The target was a DUF1176 domain-containing protein from Parazoarcus communis.

Target sequence: MLLAACAVTTNAQAWSKSAEEEAQALIGTEYVYLMPRMRIVPGLSCTHEGGERVRRDHHEVSDDHSIVFANCQGHYVVLLTEIVGRVDSSNKLRVLDAVALPPTSYESLDISEDPLQFEYDGYCTLDGYTGTSMIVTLRYGGRTEPGEEIDWQSGLAQAWGYDLDALKIVPIDLKRVVCYVPDEP

Starting minibinder: MLLRKIAKEVLKKAKRRGFDRNPKVKEFLEKLIEIDDIDDYEDVEEFLEKLAEELVKDYGFDEFDADELQSAMLRTLRRMERRRRRRR

Predicted starting complex, target first:
Amino acid sequence: MLLAACAVTTNAQAWSKSAEEEAQALIGTEYVYLMPRMRIVPGLSCTHEGGERVRRDHHEVSDDHSIVFANCQGHYVVLLTEIVGRVDSSNKLRVLDAVALPPTSYESLDISEDPLQFEYDGYCTLDGYTGTSMIVTLRYGGRTEPGEEIDWQSGLAQAWGYDLDALKIVPIDLKRVVCYVPDEP
Amino acid sequence: MLLRKIAKEVLKKAKRRGFDRNPKVKEFLEKLIEIDDIDDYEDVEEFLEKLAEELVKDYGFDEFDADELQSAMLRTLRRMERRRRRRR
């Protein structure tokens, strides 16, 4: 009588460590992007699920760099990639940097528990500007009114941007970031 | 109505995110807004999960643009579903 409590607690932390290890293993690899959900590297679990070109100040879009949203066994990993060539009509990508996101609960679909979520879809500003690429993790704190602000004191947890001179995913000071409750469609 | 609402939301955000740099993105979204709608969450999700392949194959999209559009639409779908369940 016995053992159940010890068995329950280990999977999430072991999974997070494994995702960070897979993220680091992706750095420096190259692959040809053929379709969504393709496996990036044989032998790793990570699949390419989506992406966008890196946007810098005032909607300047990079022609050479993109952000890839990868899924490594259900854990989200963000990649900074570079176009290094083409194979027919498909880009050949090189992974320049990778960050494993903390576990999120968007899969639960139950926002009443105020889950940690991530935002990279334009509902956040950096230094007052929209359209700059970044990823923010936050809690909405029960806020449901579109346009309500979430800032470093009221719900922001972490933020990352993209340094195209250093070719790195870099932390952003949360005091520079404001996010807003999304409009209901 | 669900797919139409997603298309409207993504089109609304297009200028802030640069989606309209490729005019095919705007044209495709406007077409979805005009079409009678897929309303079931699972049917919409299934449609969207295959969207990037069809955009490249049938509409001549660059893979990054197709992927960006699919990603924006799927995230919008999931956000809308979370809000709907909260209201229940």

All structures and effects on binding described here were computed with a structure prediction model, and none was measured.

## Design 1: R21W and D67N

Binder loop residue R21 formed a salt bridge with target D63, while D67, in helix 4, lay against target Y33 and G50 and hydrogen-bonded to H48 and the G51 backbone. With both mutated, predicted binding was essentially unchanged. W21 found no lasting partner and N67 kept only the Y33 contact, so the lost polar interactions seemed dispensable here. Neither mutation was kept.

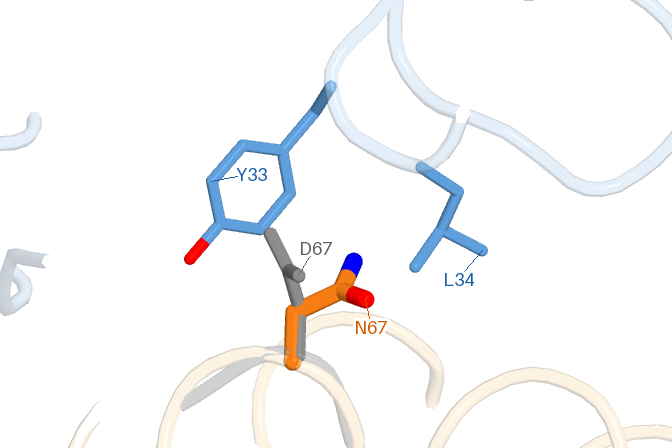
D67N beside target Y33 and L34, with the old binder overlaid on the new pose (old side chain gray, new orange, target blue). These views use one predicted model apiece and draw its polar contacts as dashes; the text counts only contacts that most of the models share.

## Design 2: E9V

In helix 1, E9 hydrogen-bonded to target Y123 and touched P185, but also sat near the negatively charged D183. The valine variant far outperformed the start in silico and became the baseline. V9 rested against target E184 and P185. Removing a repulsive charge and offering the proline a nonpolar neighbor probably outweighed the lost hydrogen bond.

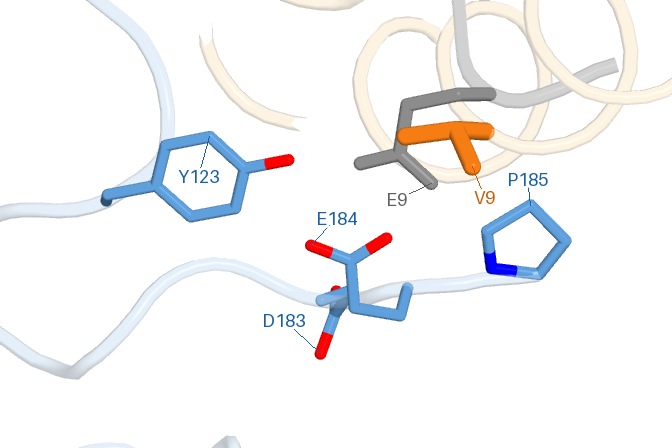
E9V with target Y123, D183, E184 and P185.

## Design 3: R16A and R17T

Both arginines were in helix 1. R16 paired with target D183 and contacted Y123 and T130; R17 paired with E52 and lay against R55 and G131. The double mutant ranked worse than the baseline. A16 only grazed target T130, and T17 held on to R55 alone. Losing the salt bridges was the likely cost, though the mutations could not be judged separately.

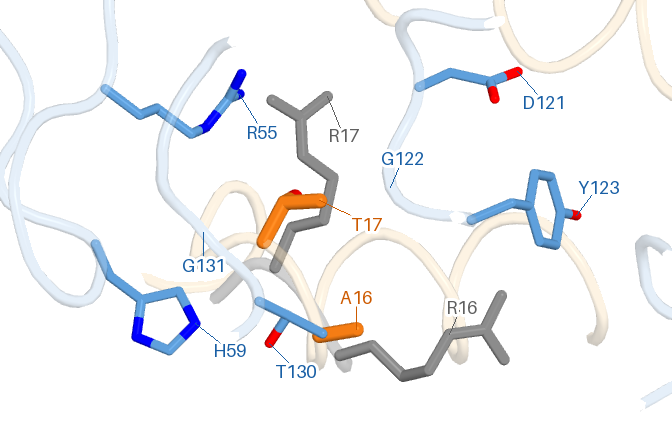
R16A and R17T near target R55, Y123, T130 and G131.

## Design 4: E49A

E49, in helix 3, had no consistent contact with the target. Predicted affinity was lower with alanine. A49 brushed target P36, and binder R82 lost contact with target L109, but the contacts offered no clear explanation.

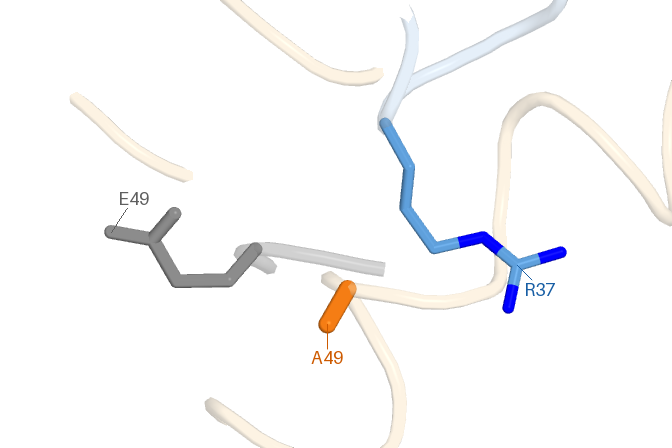
E49A and target R37.

## Design 5: F64L

F64, in helix 4, nestled against target R53, S66, I83 and L93. Leucine ranked about level with the baseline and was not adopted. L64 still reached R53 and I83, suggesting that a smaller hydrophobic side chain was enough for this patch.

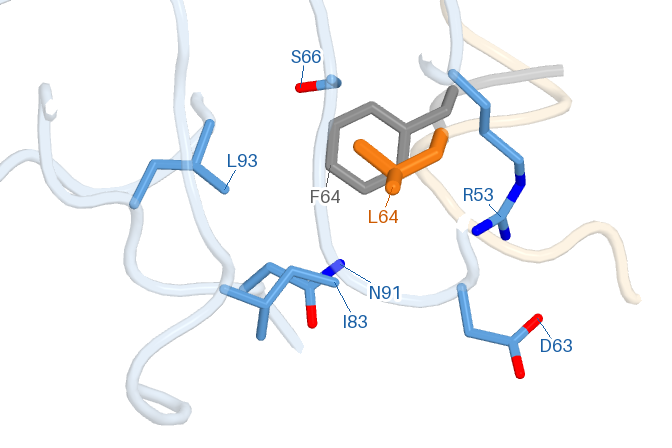
F64L among target R53, S66, I83 and L93.

## Design 6: R82K

Farther along helix 4, R82 leaned on target E107 and L109. The lysine version underperformed in silico. K82 only skimmed target E107 and S108. Since the charge was preserved, arginine's reach and broad, flat tip probably mattered.

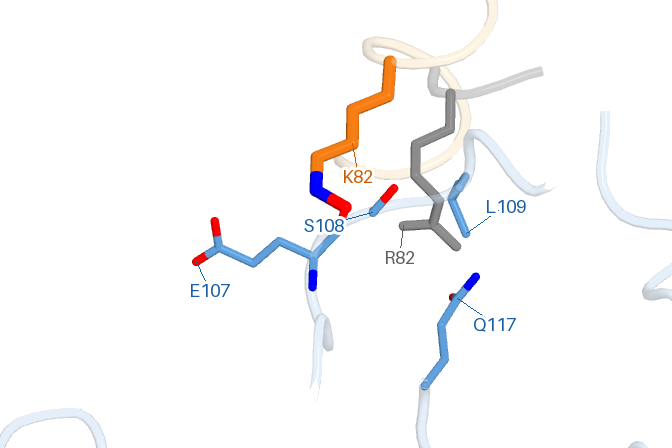
R82K with target E107, S108, L109 and Q117.

## Design 7: E63Q

Binder E63, near the start of helix 4, sat against target Y33 and S90, with hydrogen bonds to Y33 and to both the backbone and side chain of N91. Glutamine greatly reduced predicted binding. Q63 retained only the S90 contact. The amide is similar in size but trades an acceptor oxygen for a donor, which apparently did not suit this network.

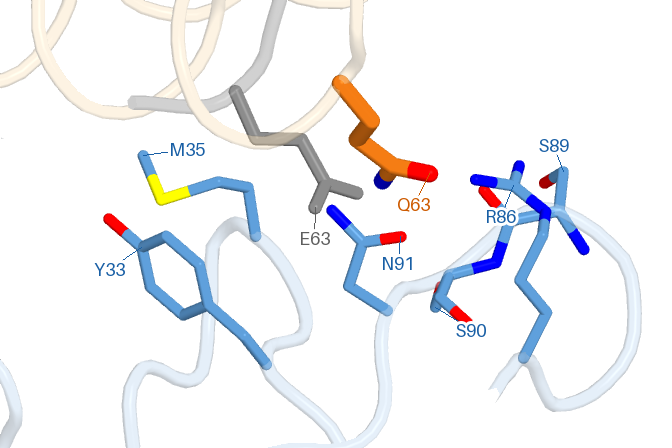
E63Q beside target Y33, S90 and N91.

## Design 8: D67E

Binder D67 fitted against target Y33, G50 and G51, hydrogen-bonding to Y33, H48 and the G51 backbone. Lengthening it to glutamate gave a far worse ranking. E67 lay on target Y33 and M35 without those bonds, and binder E63 lost its hold on target N91. Asparagine had also shed hydrogen bonds in design 1 with no net penalty, so the extra length, perhaps displacing neighbors, was the likelier problem.

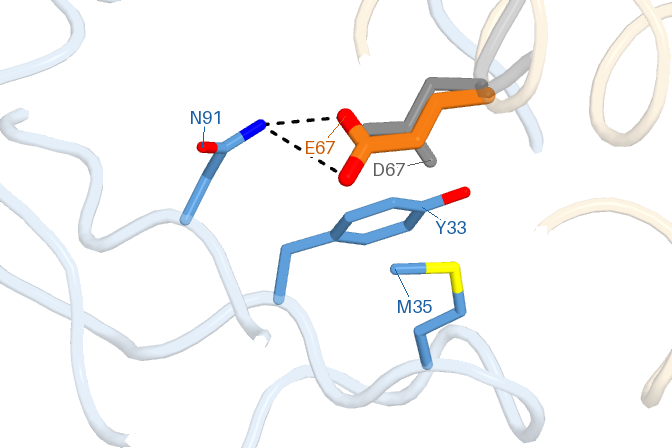
D67E near target Y33, M35 and N91, with the old binder overlaid on the new pose.

## Design 9: E68D and L74H

In helix 4, E68 formed a salt bridge with target R55 while lying against E52, and L74 only grazed target R37. Predicted affinity was much lower for this pair. D68 stayed beside the like-charged E52 but no longer reached R55, and H74 had no stable partner. Keeping the repulsion while losing the attraction was a plausible cause, although L74H may have contributed.

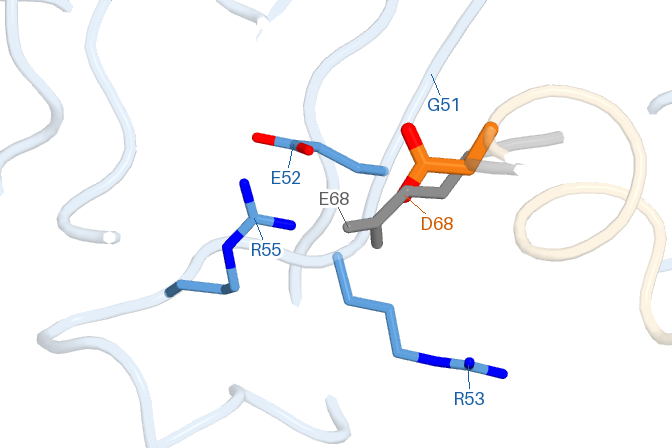
E68D with target G51, E52, R53 and R55.

## Design 10: V56A and R85Y

V56, in helix 3, made no persistent target contact, and R85, near the end of helix 4, rested on target L109. This design ranked below the baseline. A56 stayed off the target and Y85 still touched L109, while binder D67 lost contact with target G50. These small shifts did not explain the drop or single out either mutation.

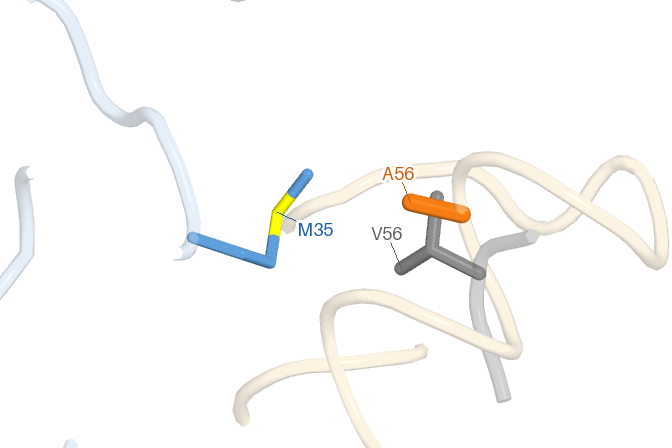
V56A and target M35.

## Design 11: R75K

R75, midway along helix 4, lay against target Y120. With lysine there, the design underperformed by a wide margin in silico. Yet K75 kept that contact and added a hydrogen bond to target Y106 and a salt bridge with D121. The contacts did not account for the result, though arginine's flat guanidinium group may suit a tyrosine ring better.

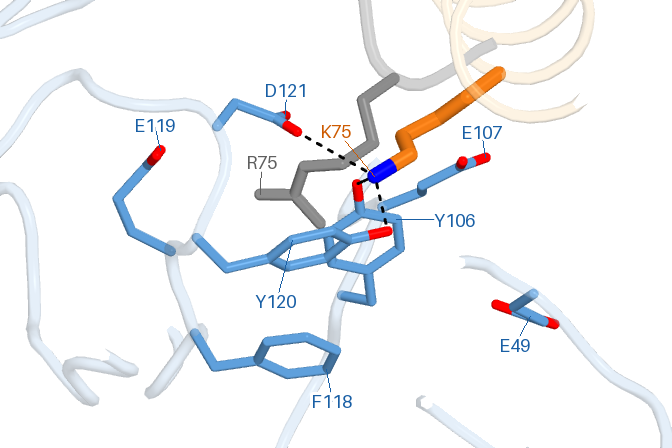
R75K among target Y106, Y120 and D121.

## Design 12: K13M

In helix 1, K13 ran alongside target D121 and Y123 and formed a salt bridge with D121. Methionine reduced predicted binding. M13 touched the same residues but could not pair with the aspartate, suggesting that this acidic loop favored a positive charge.

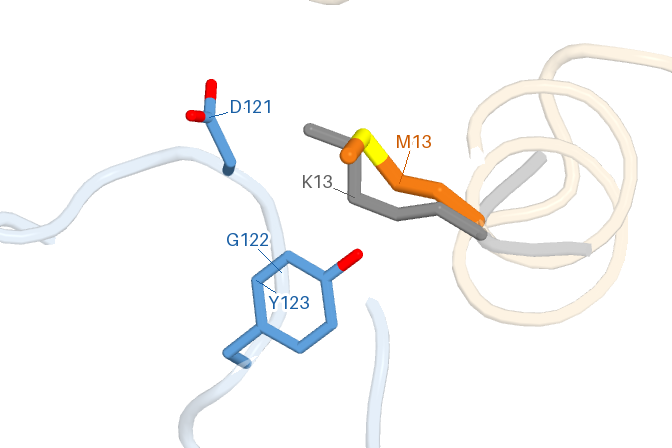
K13M with target D121, G122 and Y123.

## Design 13: F64L and S71T

Binder F64 covered target R53, S66, I83 and L93, whereas S71, also in helix 4, made only faint contact with target G50 and G51. Together the mutations improved predicted binding, and both entered the baseline. L64 contacted R53, S66 and I83. T71 settled against target G50, F69 and Y120 and hydrogen-bonded to the G51 backbone. Because F64L alone had been neutral, threonine probably supplied the gain, its added methyl filling space while its hydroxyl remained available for bonding.

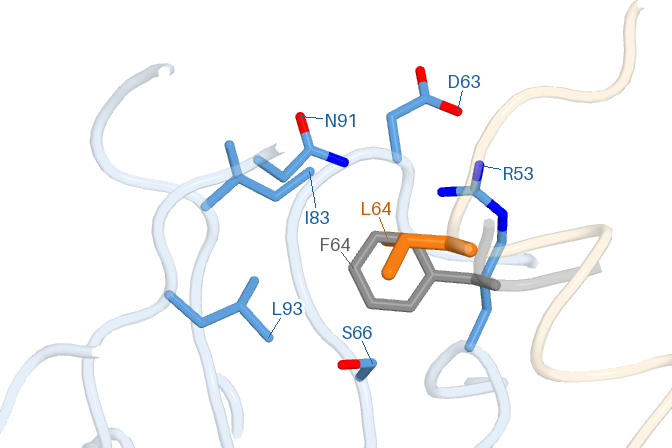
F64L beside target R53, S66, I83 and L93.

## Design 14: E63N and E68Y

Binder E63 touched target Y33 and hydrogen-bonded to S90 and N91, while E68 lay against target E52, bonded to the R53 backbone and paired with R55. The double mutant ranked worse than the new baseline. N63 bonded to Y33 and N91 but lost S90 and the N91 backbone. Y68 kept the E52 contact and made a backbone hydrogen bond with G51, but gave up R53 and R55. Either loss could have been responsible, and both echoed earlier designs.

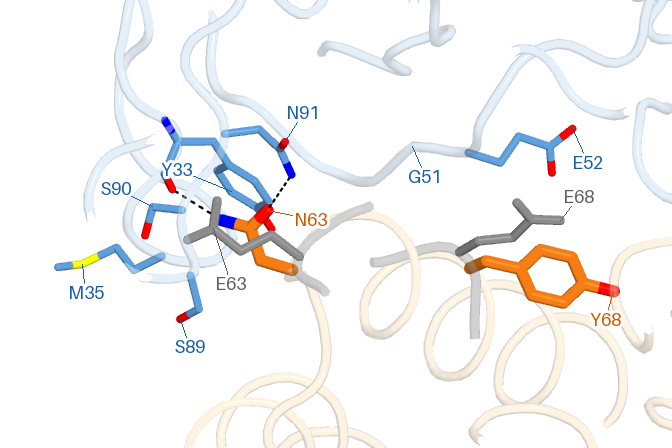
E63N and E68Y near target Y33, G51, E52, S90 and N91.

## Design 15: D65S

D65, in helix 4, formed a salt bridge with target R53. Predicted affinity was far lower with serine. S65 still hydrogen-bonded to R53, but a neutral hydroxyl was probably a poor substitute for a carboxylate next to that arginine.

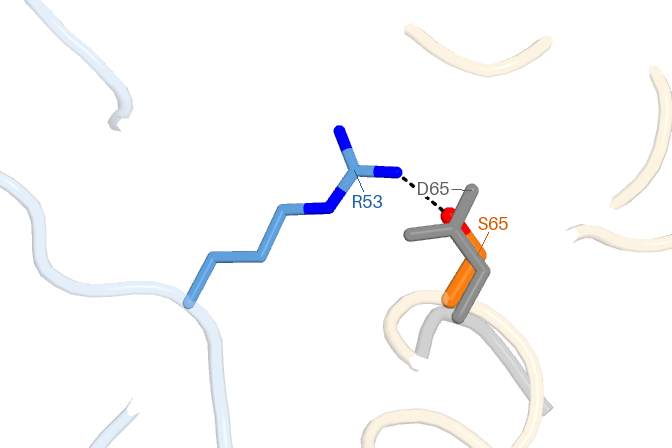
D65S and target R53.

## What the predictions favored

The best overall was design 13, carrying E9V, F64L and S71T. It ranked far better than the start, with a confidently predicted interface.

Final sequence: MLLRKIAKVVLKKAKRRGFDRNPKVKEFLEKLIEIDDIDDYEDVEEFLEKLAEELVKDYGFDELDADELQTAMLRTLRRMERRRRRRR

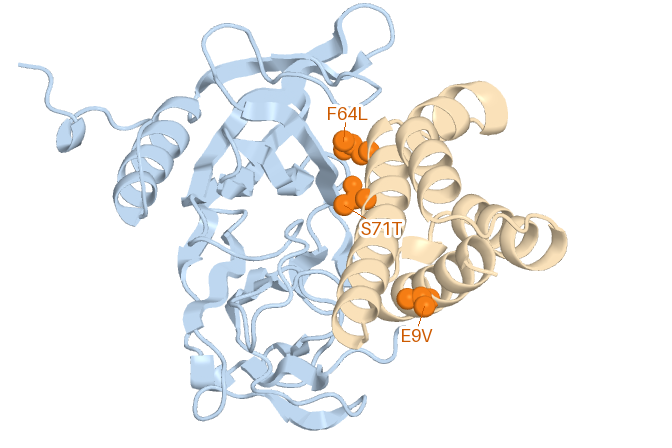
The final complex, with the target pale blue, the binder pale orange and the mutated side chains as orange spheres.

Early in binder helix 4, the predictions favored acids of the right length: E63 for target S90 and N91, D65 for target R53 and, less certainly, E68 for target R55. Binder position 67 called for a short polar side chain, 64 accepted leucine or phenylalanine against target I83, and 71 appeared to prefer threonine near target F69 and Y120.

Farther along, arginine was favored over lysine at binder positions 75 and 82. In helix 1, the predictions preferred nonpolar valine at 9 beside target P185, lysine at 13 beside target D121, and keeping the R16 and R17 pair.

They argued against placing an acid near target D183, neutralizing E63 or D65, lengthening D67, or assuming that a swap was safe because it preserved charge.